# Side-chain substitutions in a minibinder against a DUF86 protein

Our target was a DUF86 domain-containing protein from Rhizobiaceae: MKREHRIRSLLERIRSASLDAHELLGASDLSEFRTNLLVQRGVGMSLLMASESVVQLEAFSPDFVAEHPEIDWVTIRGMRNRMVHGYFDINLDYLYQTAKHEALDLVRIVDSLIHIYPEGE

The starting design was an 84-residue minibinder: MSEEEEFKKAVKEAKKRLEELDEAVEEYEELKEEYDDDDDDDDDDDEEEELEELEDALFDVFEAFYDVVADLAKLLRKMKKKKK

Predicted starting complex, target first:
Amino acid sequence: MKREHRIRSLLERIRSASLDAHELLGASDLSEFRTNLLVQRGVGMSLLMASESVVQLEAFSPDFVAEHPEIDWVTIRGMRNRMVHGYFDINLDYLYQTAKHEALDLVRIVDSLIHIYPEGE
Amino acid sequence: MSEEEEFKKAVKEAKKRLEELDEAVEEYEELKEEYDDDDDDDDDDDEEEELEELEDALFDVFEAFYDVVADLAKLLRKMKKKKK
């Protein structure tokens, strides 16, 4: 299995999970988000899956990490760790801001570079 | 099935999976505390291996929940495309 297919697959997972977090949040404002447990958990799990895929990509290809500083590897790994170890205590404001704004930034970054890597089968 | 019926079904399934997710995380945290409190057999192979298996099982539950909410997000995108 070629390394480029694995990188492409991880990038696709990062993109789709980040987009899912944003879509699940939808038009909710922070007040609505704070009262909707399903949306909170769905957004949180989507961001956890995106960040886990970033960590897997970082572990798989240090060269990719070095070539792509536009991805905030340190911040995203920190997010993944906080979500795994602080599941019931996650900061809802942080979660909201990430899904509302930063998730789309990651989608755009991935879209800008994903075509370099061949599609998997 | 209409998109609204699909959405309501997906929400119901997601709420069911959410209950399972929260229960699984509570169980994980209780078991993890048991390992932290028992340090007379520290560093043995059985304890480290059980912690890895416990974390793997937790991530299986994470992925199962994500699959359901990903379907929900997909439905929301489809419904937005039809609101022109």

At the site, the target offered a hydrophobic stretch, including Leu24, Leu38, Met45 and Met49, bordered by charged Asp20, Glu23 and Arg41 and a loop bearing Tyr87 and Phe88. The binder's first helix met Leu38, Arg41 and the loop, while its second covered Asp20, Leu24 and the methionines.

Every structure and effect on binding here came from a prediction model, not a laboratory test.

## Round 1: L21Q/D22I/F65Y

L21Q/D22I/F65Y ranked far lower than the start, our initial working design. The binder's Gln21 and Tyr65 gained hydrogen bonds to target Tyr87 and the Gly42 backbone, respectively. But replacing binder Asp22 removed a salt bridge to target Arg41 and a hydrogen bond to Tyr87, a loss the new bonds may not have repaid.

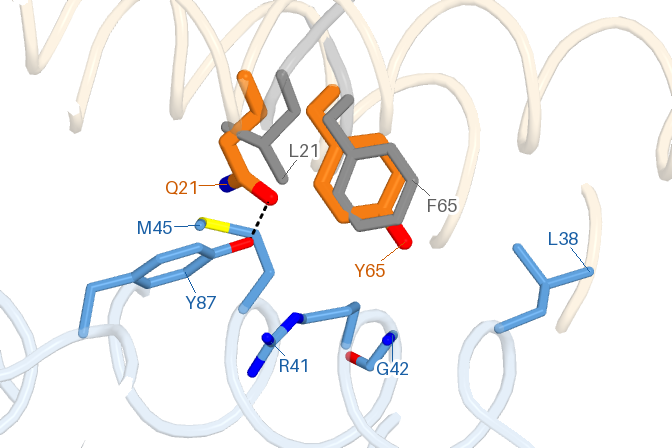
F65Y and L21Q, with old side chains gray, new ones orange, and target residues including Gly42 and Tyr87 blue. These views use one predicted model apiece and draw its polar contacts as dashes; the text follows the consensus of the predictions, so the two can differ.

## Round 2: L21R/Y66A/L76E

L21R/Y66A/L76E also ranked far lower, and the binder could not be placed reliably. Alanine removed the Tyr66 ring that had met target Met45 and Met49, along with its hydrogen bond to Asp20. Putting charges where leucines had faced target Met45 and Leu24 probably added to the cost.

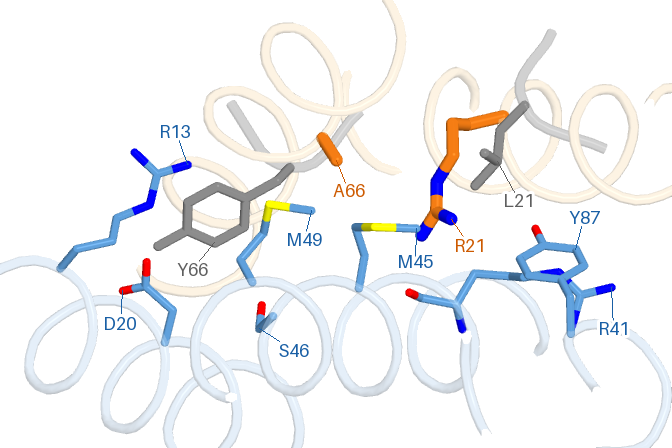
Y66A and L21R laid onto the earlier pose, near target Asp20, Met45 and Tyr87.

## Round 3: L18M/V25F/E29H

L18M/V25F/E29H ranked higher and became the working design. Along the binder's first helix, Met18 kept leucine's contacts with target Leu37, Leu38 and Arg41. Phe25 retained valine's partners, target Tyr87 and Phe88, and also reached Met45 and Val84. Where Glu29 had touched only target Phe88, His29 added His85 and a hydrogen bond to the Val84 backbone. Fuller coverage around the loop plausibly helped, though no substitution was tested alone.

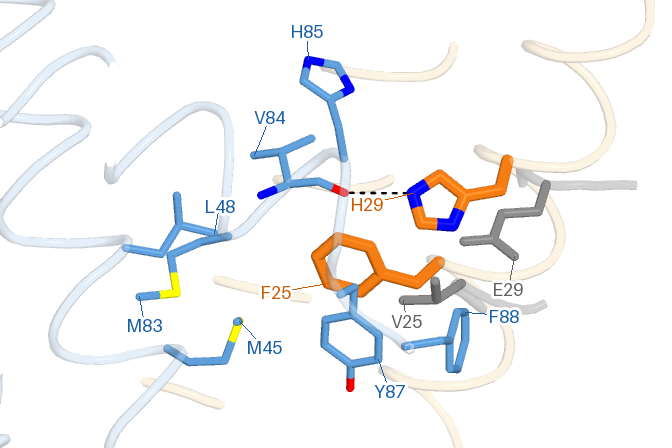
V25F and E29H with target Met45, Val84, His85, Tyr87 and Phe88.

## Round 4: F25V/K32A/F65L

With F25V/K32A/F65L, the design ranked far lower and had no dependable placement. Binder Lys32 had touched target His85, and binder Phe65 had covered target Leu38, Arg41, Gly42 and Met45. Because the start had docked with Val25, suspicion fell more on the other substitutions. Leucine may have covered the surface over Gly42 less well than a flat ring.

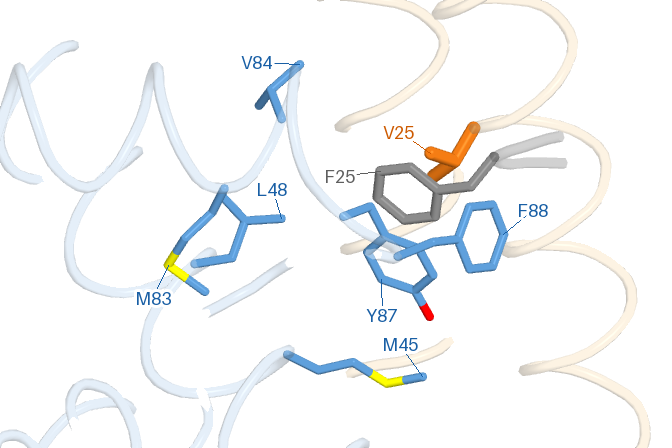
F25V beside target Met45, Val84, Tyr87 and Phe88.

## Round 5: E55L/F59W/K81E

E55L/F59W/K81E ranked about level and was not kept. On the binder's second helix, Trp59 retained phenylalanine's contact with target Glu52 but exchanged Val84 for Leu48, apparently an even trade. Binder positions 55 and 81 had no consistent partner before or after.

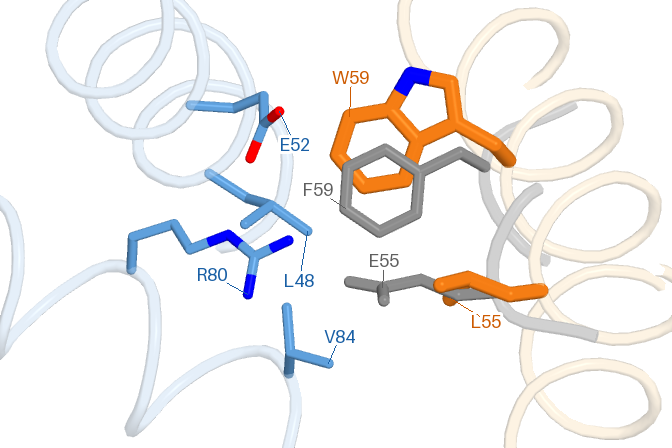
F59W and E55L with target Leu48, Glu52, Arg80 and Val84.

## Round 6: V11A/D22N/F65D

V11A/D22N/F65D ranked far lower, leaving the binding geometry uncertain. Binder Val11 had only grazed target Leu38, so the other changes seemed likelier causes. Asn22 removed the charge that had paired with target Arg41, and Asp65 brought a carboxylate to a largely nonpolar patch.

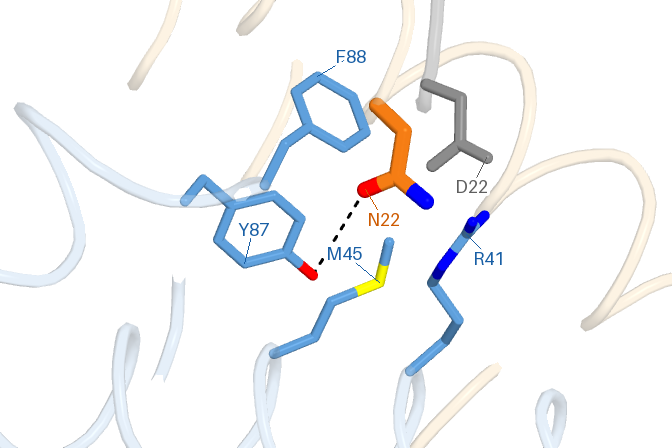
D22N near target Arg41 and Tyr87.

## Round 7: A14F/F62W/Y66Q

The A14F/F62W/Y66Q variant ranked far lower and found no convincing fit. Binder Ala14 had sat against target Leu38, and binder Phe62 against target Met45, Leu48 and Met49, so larger side chains may have crowded both spots. Gln66 could still form hydrogen bonds in principle, but lacked tyrosine's ring and reach.

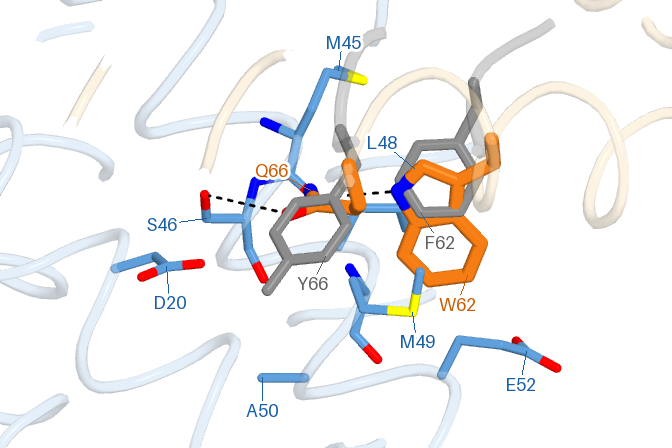
Y66Q and F62W with target Asp20, Met45, Leu48 and Met49.

## Round 8: D22I/A70S/A73L

D22I/A70S/A73L ranked far lower, again without a reliable pose. Isoleucine could not replace the salt bridge from binder Asp22 to target Arg41. Binder Ala73 had rested against target Asp20 and Leu24, perhaps leaving little room for leucine, while binder Ala70 had only brushed Asp20. Serine's own effect could not be separated out.

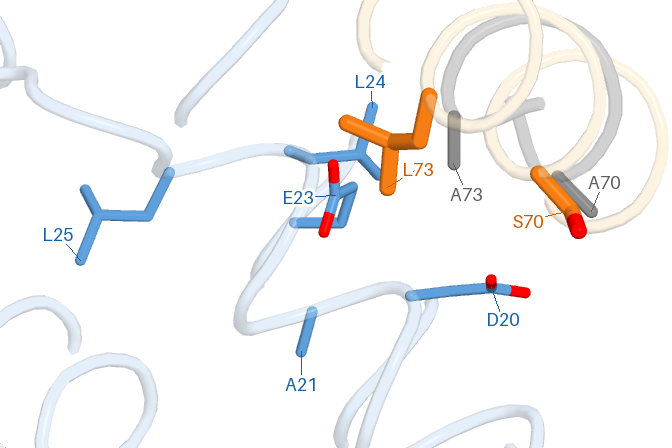
A73L and A70S laid onto the earlier pose, beside target Asp20 and Leu24.

## Round 9: D22L/Y28H/V69A

D22L/Y28H/V69A likewise ranked far lower, with its placement unresolved. Another hydrophobic side chain replaced the acid facing target Arg41. Meanwhile, binder Tyr28, which had met target Val84, and binder Val69, which had met target Leu24 and Gly42, both shrank. Lost charge pairing and looser packing could each have contributed.

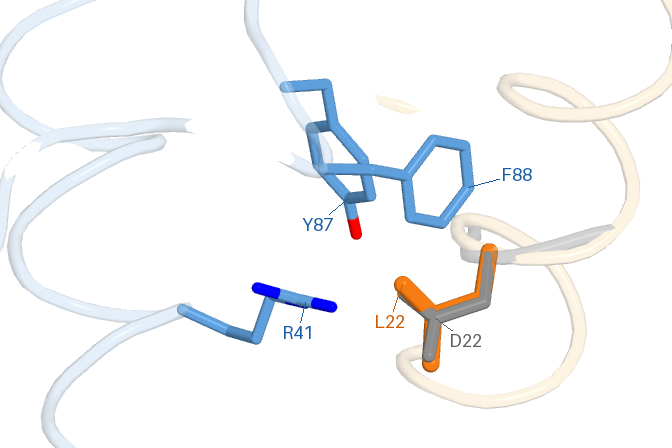
D22L laid onto the earlier pose, with target Arg41, Tyr87 and Phe88.

## Round 10: F25R/V69Q/L76F

F25R/V69Q/L76F ranked lower, and the binder docked differently. Its Arg25 left the loop for a salt bridge with target Glu52 and a hydrogen bond to Gln56, close to the like-charged Arg80. Binder positions 69 and 76 both left target Leu24, the glutamine meeting Met49 and the phenylalanine taking the Gly42 patch. These new contacts apparently did not make up for the original arrangement.

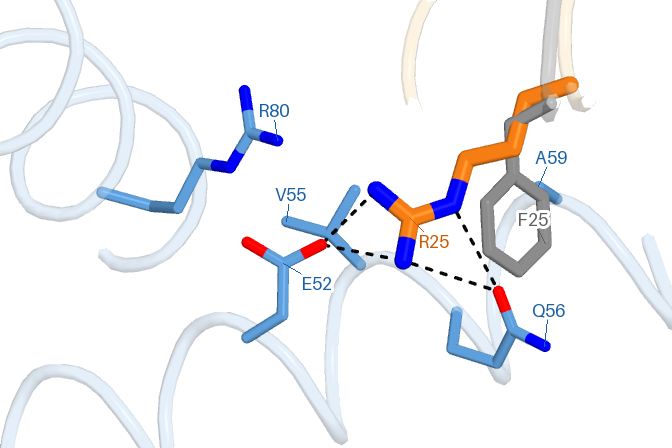
F25R with target Glu52, Gln56 and Arg80, the old binder laid onto the new pose.

## Round 11: L21W/Y28V/F65Q

L21W/Y28V/F65Q ranked far lower and gave no trustworthy complex. Tryptophan may have been too bulky where binder Leu21 had fitted against target Met45 and Tyr87. The other substitutions removed aromatic rings that had covered target Val84 and the Gly42 patch.

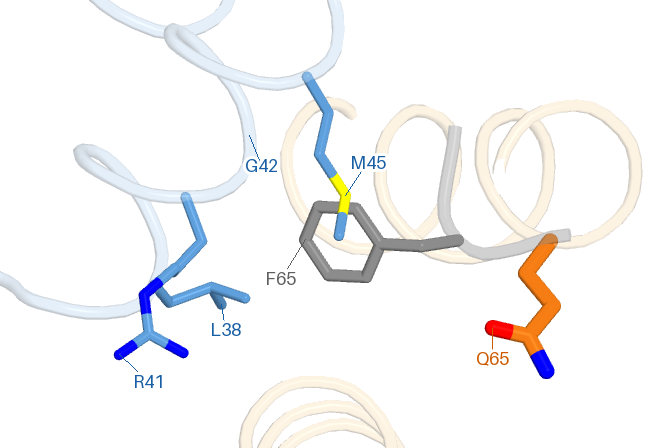
F65Q with target Leu38, Arg41, Gly42 and Met45.

## Round 12: E26I/F62Y/Y66E

With E26I/F62Y/Y66E, the design ranked far lower, its position unclear. Glutamate replaced the tyrosine that had hydrogen-bonded to target Asp20, potentially setting acid against acid. Binder Tyr62 added a hydroxyl at a hydrophobic contact, and Ile26 replaced a neighbour of target Phe88.

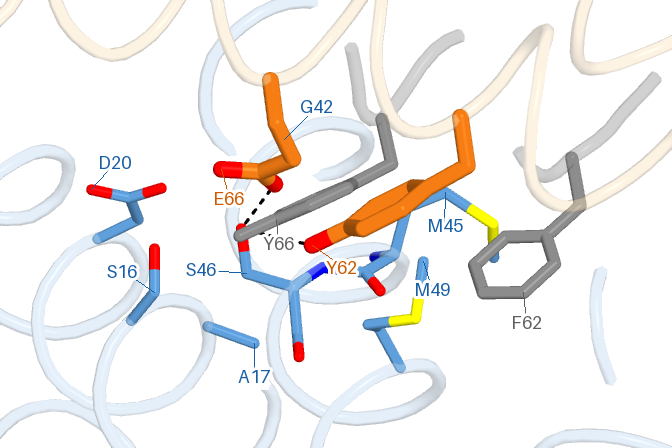
Y66E and F62Y near target Asp20, Met45 and Met49.

## Round 13: F25A/H29Q/A70S

F25A/H29Q/A70S ranked lower. Binder Ala25 still touched target Tyr87 and Phe88 but no longer reached Met45 or Val84. Binder Gln29 lost the backbone hydrogen bond to target Val84 and only skimmed His85. Those losses seemed to outweigh a new hydrogen bond from binder Ser70 to target Asp20.

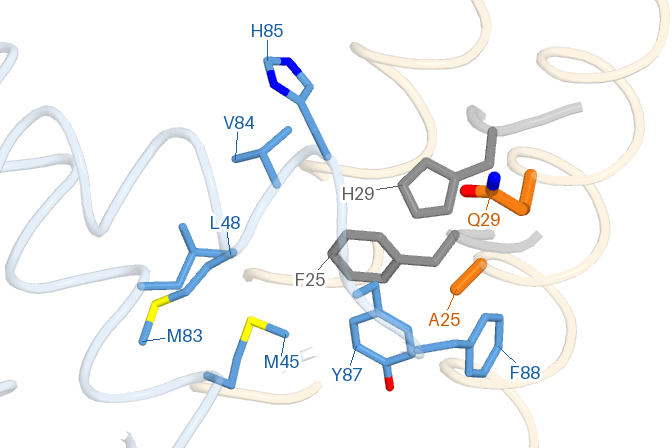
F25A and H29Q with target Val84, His85, Tyr87 and Phe88.

## Round 14: E26R/K32E/A70S

E26R/K32E/A70S ranked higher and was carried forward as the working design. Binder Arg26 stayed against target Phe88, and binder Glu32 hydrogen-bonded to target His85, which lysine had merely touched. Binder Ser70 again bonded to target Asp20, this time with the rings at 25 and 29 intact. The added polar contacts offered a plausible explanation, but the credit belonged to the set.

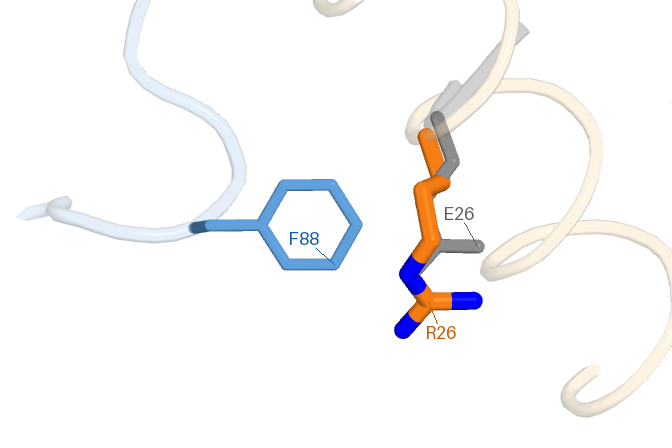
E26R beside target Phe88.

## Round 15: E6Q/Y28F/F59W

E6Q/Y28F/F59W left the ranking essentially unchanged, so the working design stood. Binder Phe28 kept tyrosine's contact with target His85 and added Val84, suggesting the hydroxyl was dispensable. Binder Trp59 again traded target Val84 for Leu48, and position 6 remained without a steady partner.

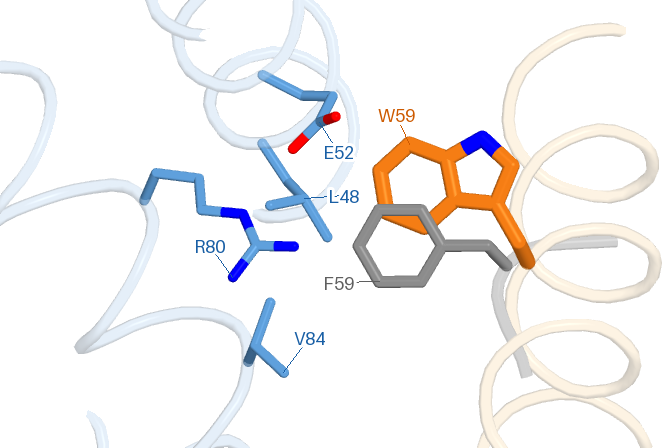
F59W with target Leu48, Glu52 and Val84.

## Round 16: Y28F/E53R/F59W

Y28F/E53R/F59W also ranked about level and was set aside. In the binder, Trp59 repeated its trade, position 53 stayed unengaged, and Phe28 lightly brushed target Val84 and His85. Elsewhere, binder Arg77 lost target Leu19 and binder Lys80 lost its salt bridge to target Glu23, suggesting these edge contacts mattered little.

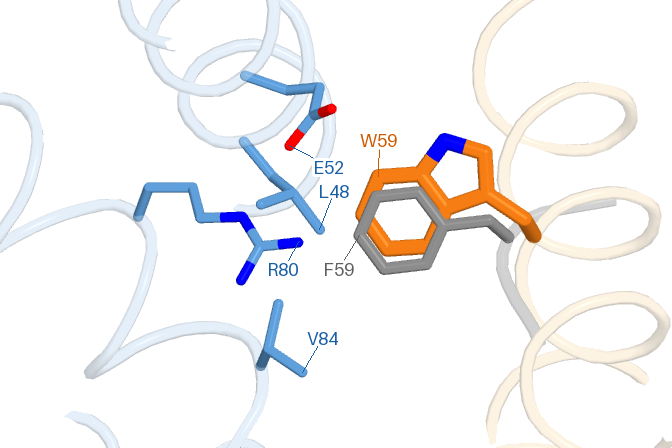
F59W near target Leu48, Glu52, Arg80 and Val84.

## Round 17: L21R/L76I/K80E

L21R/L76I/K80E ranked far lower, and the binder shifted. Its Arg21 still touched target Met45 but lay near Arg41, where repulsion was likely. Binder Asp22 lost its hold on target Tyr87, and binder Phe25 left target Met45. On the second helix, Ile76 gave up leucine's faint contacts, and Glu80 could not preserve the salt bridge to target Glu23.

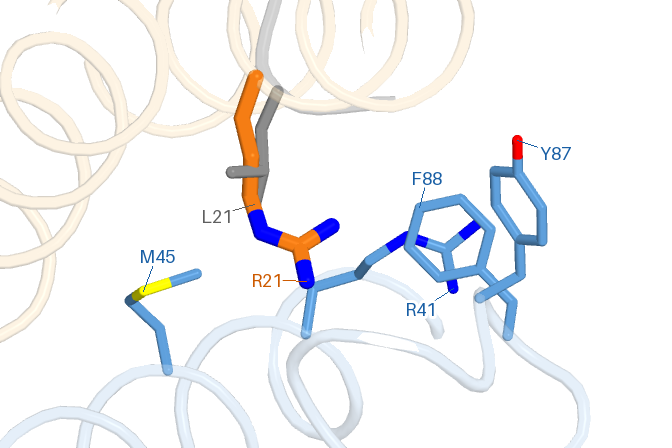
L21R with target Arg41, Met45 and Tyr87.

## The L18M/V25F/E26R/E29H/K32E/A70S design

The best design combined rounds 3 and 14, ranked higher than the start, and had a confidently predicted interface: MSEEEEFKKAVKEAKKRMEELDEAFREYHELEEEYDDDDDDDDDDDEEEELEELEDALFDVFEAFYDVVSDLAKLLRKMKKKKK

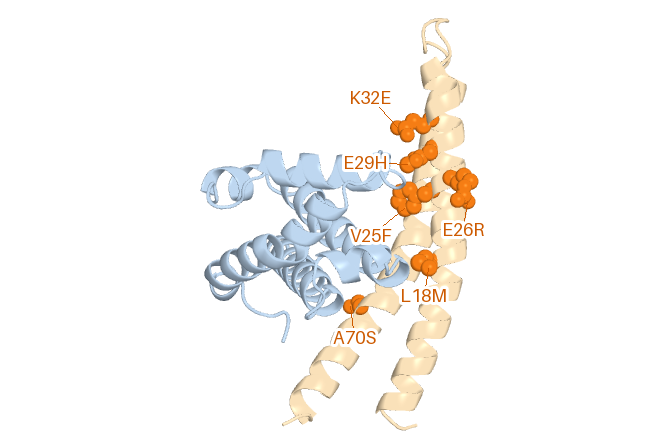
The final complex, with the target pale blue, the binder pale orange and side chains changed from the start as orange spheres.

## What this target wanted

The predictions favored a hydrophobic centre built from binder Leu21, Phe62, Phe65 and Tyr66, covering the target around Gly42, Met45 and Met49. Beside it, they favored binder Asp22 paired with target Arg41, and the hydroxyls of binder Tyr66 and Ser70 directed at target Asp20. Around the target's loop, the preferred combination was binder Phe25 for broad packing, His29 for a backbone hydrogen bond, and Arg26 and Glu32 alongside. Binder positions 28 and 59 tolerated the aromatic swaps tried.

The changes to avoid were polar or bulky residues at binder position 21, loss of the acid at 22, and loss of the rings at 25, 65 or 66. Every variant altering position 21, 22, 62, 65 or 66 ranked far lower, though always with other substitutions present, so each position's share of the predicted binding remained an inference.